Designing a minibinder for a Triparma ABM domain

A single tryptophan marks the site, set in a helix next to several strands and loops. The target is an ABM domain-containing protein from Triparma, possibly just one domain of it, and the binder has 73 residues. Every structure and outcome here comes from prediction, with no affinity ever measured.

The target: MESIYLFLQGTLPTMLVSSLSKISARASSLSRPFSTIPVTNVASVLKLNVRDEPTAVKFDSAMKAMTEKMKASPGMISATRHVCKSEWAYELSFVWDTKENFGAWKESALREEVHSIYLDGLKDCGIEEDNVYGGARVSDVWV

The starting binder: SPPPPALAAALAALGYPADPYGTPMLNFKQAKEMFEELYKVNPGVPLEDLIKFVGFPFDTEKLKEWDRRRRRQ

One binder loop lies along the target's strand around Gly134, and another reaches the helices bearing the target's Trp105 and His115. Each trial changes the binder and is compared with the incumbent, the best design so far.

Trial 1. Asparagine 27, in the first of these loops, hydrogen-bonds to the backbone of the target's Asp130 and rests against that residue and Tyr133. Changing it to tyrosine has a strongly unfavorable predicted effect on binding. The ring touches the target's Asn131, Val132 and Tyr133, but the hydrogen bond is gone, as are bonds from the binder's Thr23 and Lys29. The spot probably suits a compact polar group.

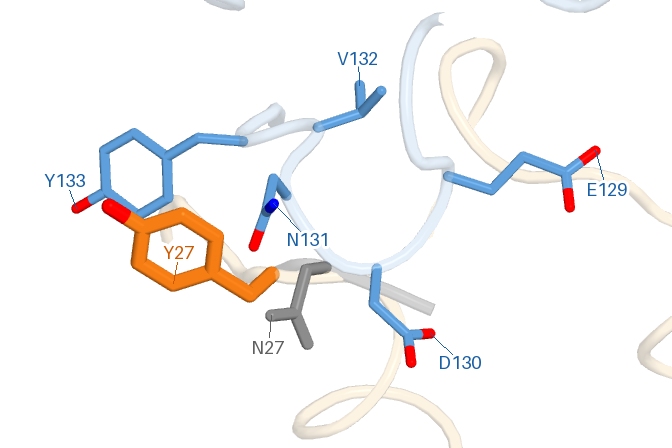
Asparagine 27 to tyrosine beside the target's Asp130 and Tyr133, with the old side chain gray, the new one orange and target residues blue. Throughout, dashed lines are the polar contacts of just the one model drawn; a bond that most other predictions lack is treated as absent in the text.

Trial 2. Leucine 38, in the second helix, has no lasting contact with the target and becomes aspartate. With this change, predicted binding appears greatly diminished. The aspartate makes no lasting contact either, and the binder shifts, its Thr23 gaining hydrogen bonds to the target's Ala136. Contacts don't explain the loss; perhaps the leucine supports the binder's own fold.

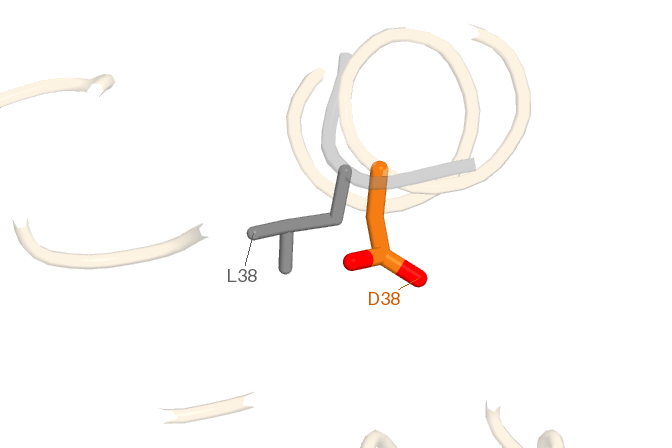
Leucine 38 to aspartate, with no target residue near enough to draw.

Trial 3. Methionine 25, a loop residue lying across the target's Val45, Lys47, Tyr133, Gly134, Gly135 and Arg137, becomes histidine. From what the model says, this likely diminishes binding. Histidine keeps most of those neighbors and hydrogen-bonds to Arg137, but loses Gly135. A flexible, greasy chain may fit this surface better than a polar ring.

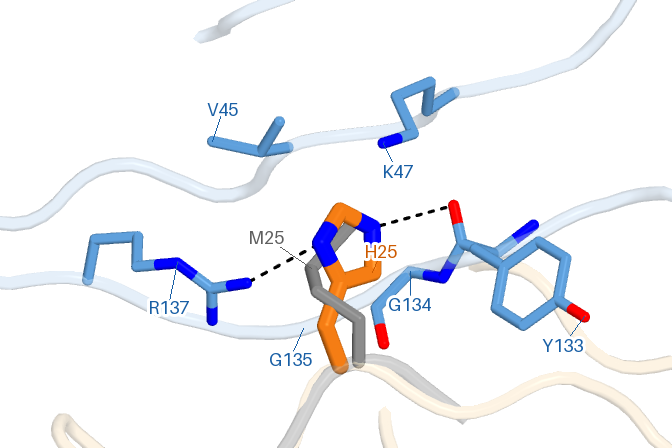
Methionine 25 to histidine among the target's Val45, Lys47, Tyr133 and Arg137.

Trial 4. Three changes come together: leucine 11 to isoleucine, proline 17 to arginine and phenylalanine 56 to isoleucine. Leu11 has no stable contact and Pro17 only brushes the target, while Phe56, in the other loop, nestles against the target's Met66, Trp105, His115 and Tyr118. The predicted outcome is a steep decline in binding. The binder moves, and Ile56 merely grazes the target's Arg111. Losing the aromatic ring is a plausible cause, though it is not tested alone.

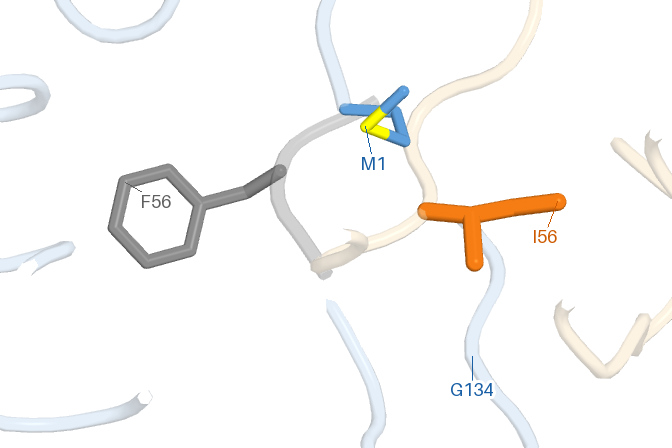
Phenylalanine 56 to isoleucine, the old binder overlaid on the new pose, with the target's Met1 and Gly134.

Trial 5. Asparagine 27, the hydrogen-bond partner of the target's Asp130 backbone, becomes aspartate. For this variant, the interface is predicted to bind far worse. The model cannot place the binder reliably. Aspartate has nearly the same shape, but it cannot donate a hydrogen bond and would likely be repelled by the target's Glu129 and Asp130.

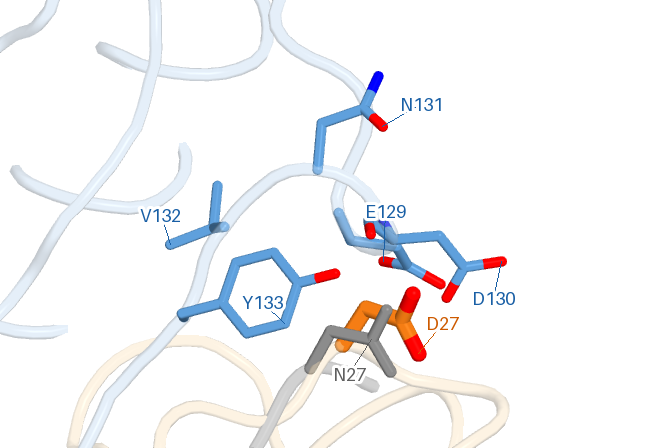
Asparagine 27 to aspartate, overlaid on the earlier pose, near the target's Glu129 and Asp130.

Trial 6. The same asparagine, set between the target's Asp130 and Tyr133, becomes serine. In terms of predicted binding, this makes the binder inferior to the incumbent. Serine keeps only the contact with Tyr133. It seems too short to reach Asp130, but adds neither bulk nor charge, which may be why it costs less than tyrosine or aspartate.

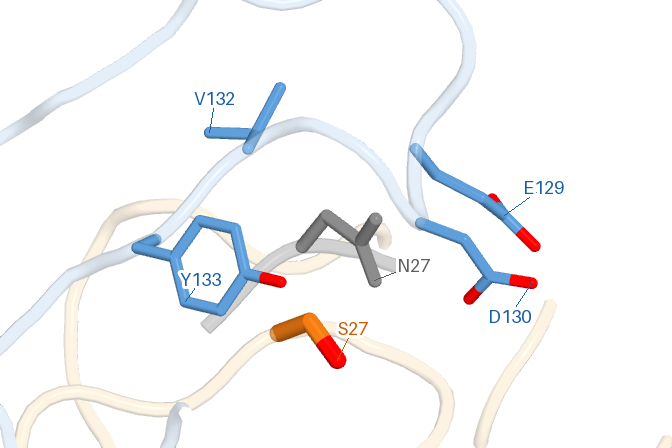
Asparagine 27 to serine beside the target's Asp130 and Tyr133.

Trial 7. Proline 24, which lightly touches the target's Phe7 and Gly134, becomes arginine. The predicted effect on binding is strongly unfavorable. No trustworthy arrangement of the complex emerges. Proline restricts its backbone, so it may hold this loop in shape for the target's strand.

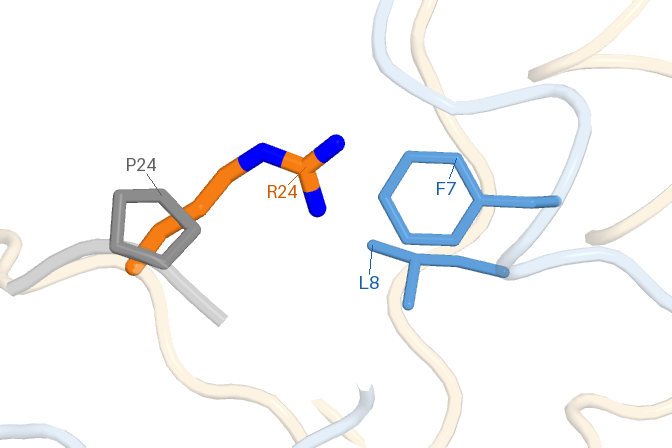
Proline 24 to arginine, with the target's Phe7 and Leu8.

Trial 8. Leucine 11 becomes tyrosine, proline 20 asparagine and lysine 52 glutamine. Leu11 has no lasting contact, Pro20 grazes the target's Lys106 and Ala136, and Lys52, in the third helix, grazes its Lys106 and Glu107. With these changes, predicted binding appears unaffected. The binder repositions and Gln52 hydrogen-bonds to Lys106 and Glu107, while the binder's Met25 loses the target's Lys47 and its Asp59 loses the target's Leu119. Gains and losses may cancel.

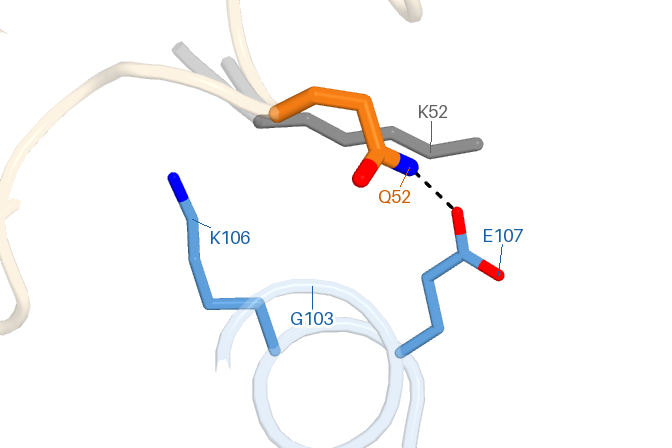
Lysine 52 to glutamine, the old binder overlaid on the new pose, near the target's Lys106 and Glu107.

Trial 9. Glycine 15 becomes arginine, tyrosine 16 leucine and leucine 26 phenylalanine. The first two only skim the target, while Leu26 pairs backbone to backbone with its Gly134. According to the model, the trio likely has no real effect on binding. Arg15 and Leu16 make no lasting contact, and Phe26 keeps the pairing, which presumably depends little on the side chain. New bonds from the binder's Tyr21 and Thr23 to the target's strand bring no net benefit.

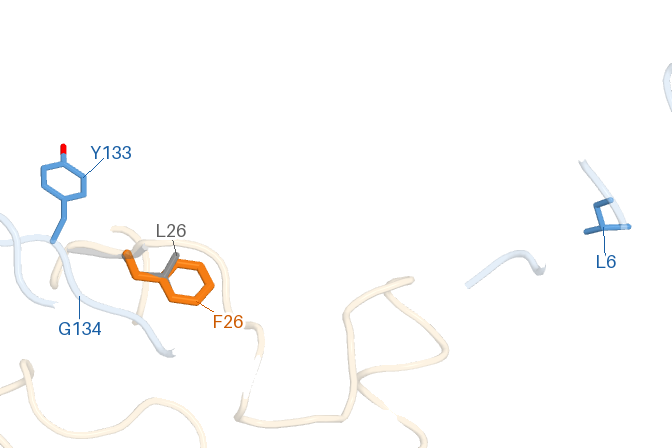
Leucine 26 to phenylalanine beside the target's Leu6, Tyr133 and Gly134.

Trial 10. Phenylalanine 53, in the third helix and without stable target contact, becomes tyrosine. The predicted outcome is an improvement in binding, and this variant becomes the incumbent. Tyr53 brushes the target's Lys106, and the binder's Thr23 hydrogen-bonds to the target's Ala136. The added hydroxyl may suit this polar edge. The Thr23 bonds also appear in much weaker-scoring variants, so they cannot be the whole explanation.

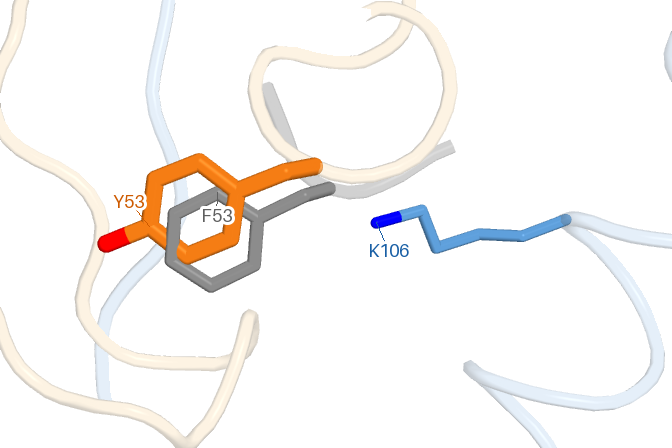
Phenylalanine 53 to tyrosine near the target's Lys106.

Trial 11. Tyrosine 53, in light contact with the target's Lys106, becomes aspartate. This variant is predicted to bind far worse. Asp53 forms a salt bridge with Lys106, but the binder shifts. An aromatic ring here, whether phenylalanine or tyrosine, may provide structural support that a charge pair cannot replace.

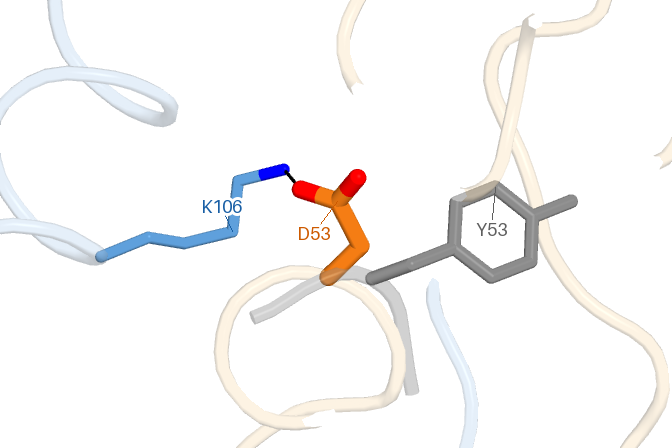
Tyrosine 53 to aspartate, the old binder overlaid on the new pose, with the target's Lys106.

Trial 12. Tyrosine 21 becomes arginine, asparagine 27 aspartate and phenylalanine 28 tryptophan. Tyr21 lies against the target's Val42, Lys99 and Phe102, Asn27 bonds to its Asp130 and Tyr133, and Phe28 leans on its Glu129 and Asp130. In predicted binding, the result is far inferior to the incumbent. The model finds no convincing placement. Asp27 did the same alone in trial 5, so little can be said of the other two changes.

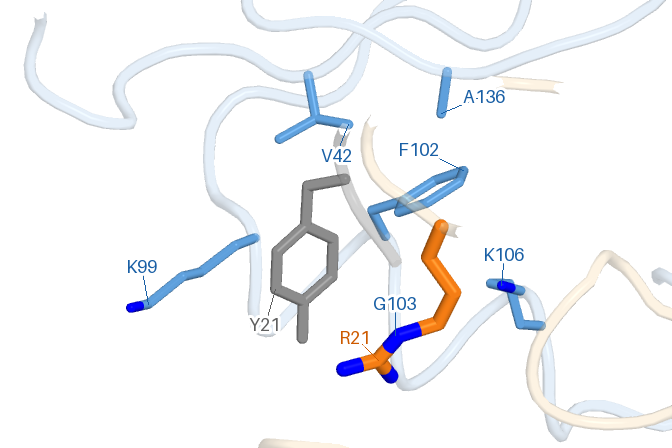
Tyrosine 21 to arginine, overlaid on the earlier pose, near the target's Val42, Lys99 and Phe102.

Trial 13. Asparagine 27 becomes aspartate, phenylalanine 56 glutamine and phenylalanine 58 histidine. Asn27 holds the target's Asp130 and Tyr133, Phe56 fills the patch around its Trp105 and Tyr118, and the Phe58 backbone bonds to its His115. The predicted effect on binding is strongly unfavorable. The binder's position is again uncertain. Gln56 would give up aromatic packing, but Asp27 could account for the result by itself.

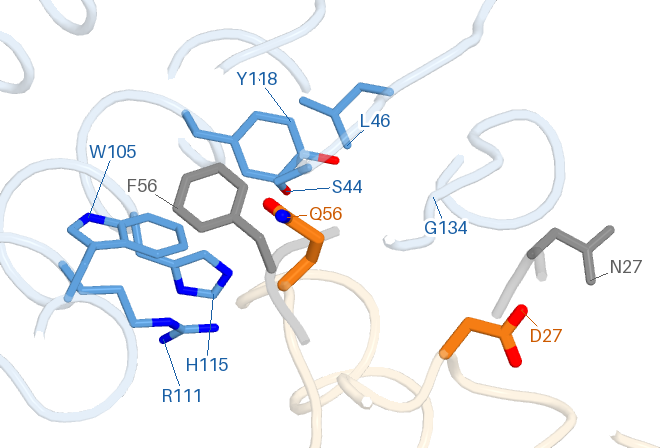
Phenylalanine 56 to glutamine and asparagine 27 to aspartate, overlaid on the earlier pose, with the target's Trp105, His115 and Tyr118.

Trial 14. Glycine 22, a loop residue just touching the target's Ala136, becomes aspartate. With it, predicted binding appears greatly enhanced, and this design takes over as incumbent. Asp22 itself still only grazes Ala136, but the binder's Tyr21 now meets the target's Val138, and the Asp59 backbone bonds to the target's Glu129. Replacing glycine may steady the loop, and the target's nearby Arg137 may welcome the charge, though no salt bridge is seen.

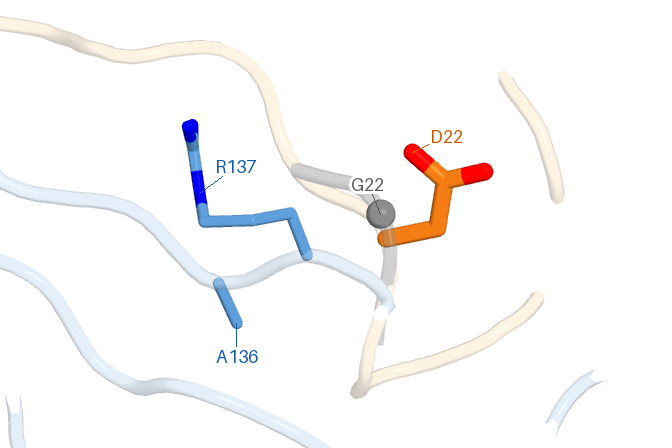
Glycine 22 to aspartate beside the target's Ala136 and Arg137.

Trial 15. Proline 3 becomes leucine, proline 20 aspartate and arginine 69 glutamate. Only Pro20 has a lasting contact, a hydrogen bond from its backbone to the target's Lys106. From what the model says, these changes likely enhance binding, and all three pass into the new incumbent. Asp20 keeps the bond and adds a salt bridge to Lys106, while the binder's Phe58 gains contact with the target's Glu129. Leu3 and Glu69 stay clear of the target. The charge pair is an appealing explanation, but no trial isolates it.

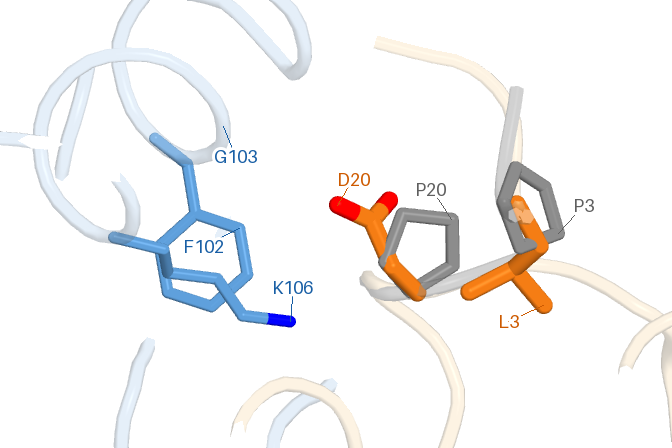
Proline 20 to aspartate and proline 3 to leucine, with the target's Phe102, Gly103 and Lys106.

Trial 16. Glutamine 30, in the second helix, skims the target's Tyr133 and becomes glutamate. The predicted outcome is essentially no change in binding, so the incumbent stays. Glu30 makes the same faint contact, probably too peripheral for its charge to matter.

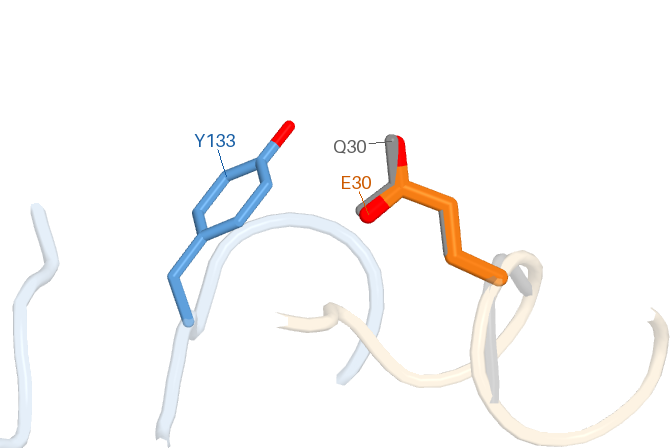
Glutamine 30 to glutamate near the target's Tyr133.

Trial 17. Aspartate 59, a loop residue, becomes isoleucine. The aspartate rests on the target's Leu119 and bonds through its backbone to Glu129, despite their like charges. The variant is predicted to bind far worse. Ile59 touches Glu129 but loses both the bond and Leu119, and the binder shifts, dropping target contacts at its Tyr21, Phe28 and Phe56. Aspartate may shape the turn into the fourth helix, a role that could outweigh any repulsion.

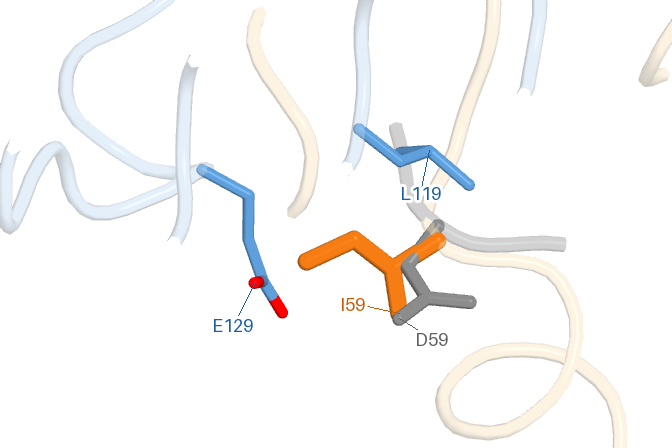
Aspartate 59 to isoleucine, the old binder overlaid on the new pose, with the target's Leu119 and Glu129.

Trial 18. Asparagine 27, hydrogen-bonded to the target's Asp130 backbone and Tyr133, becomes isoleucine. In terms of predicted binding, this leaves the binder far below the incumbent. No dependable complex results. Isoleucine's side chain can make neither bond, consistent with a site that prefers an amide.

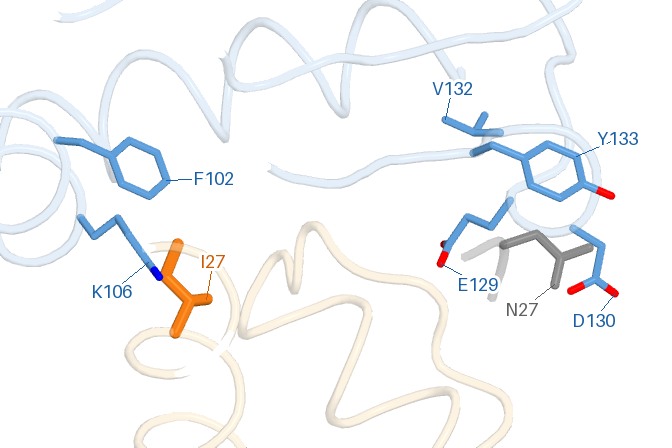
Asparagine 27 to isoleucine, overlaid on the earlier pose, near the target's Asp130 and Tyr133.

The best design overall comes from trial 15. It carries Leu3, Asp20, Asp22, Tyr53 and Glu69, has a confidently modelled interface, and is predicted to bind far better than the starting design.

Its sequence: SPLPPALAAALAALGYPADDYDTPMLNFKQAKEMFEELYKVNPGVPLEDLIKYVGFPFDTEKLKEWDRERRRQ

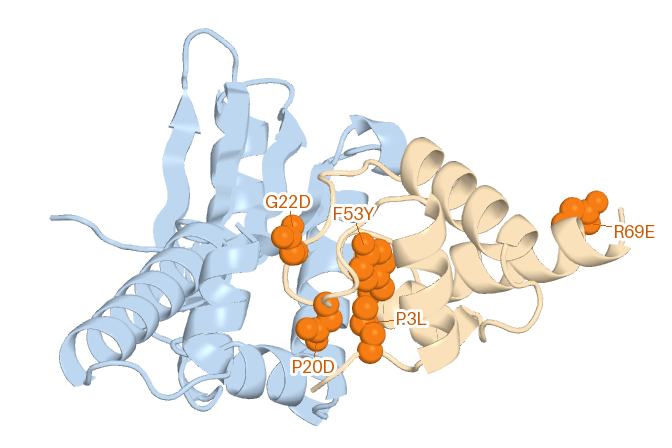
The final complex, with the target pale blue, the binder pale orange and side chains that differ from the start as orange spheres.

The predictions favor a binder whose loop pairs with the target's strand through the backbones of Tyr21, Thr23 and Leu26. Within that loop they favor proline at 24, a flexible hydrophobic chain at 25 and, most clearly, asparagine at 27 facing the target's Asp130. Aspartate is favored over glycine at 22, and perhaps at 20, opposite the target's Lys106.

The modelled interface also rests on two aromatic rings, Tyr21 against the target's Val42 and Phe102, and Phe56 against its Trp105, His115 and Tyr118, though neither is changed alone. The predictions prefer tyrosine at binder position 53 and aspartate at 59, and tolerate glutamate at 30. They argue against charge, bulk or a greasy chain at 27, against aspartate at 38 or 53, and against trusting a new hydrogen bond or salt bridge when it comes at the cost of packing or pose.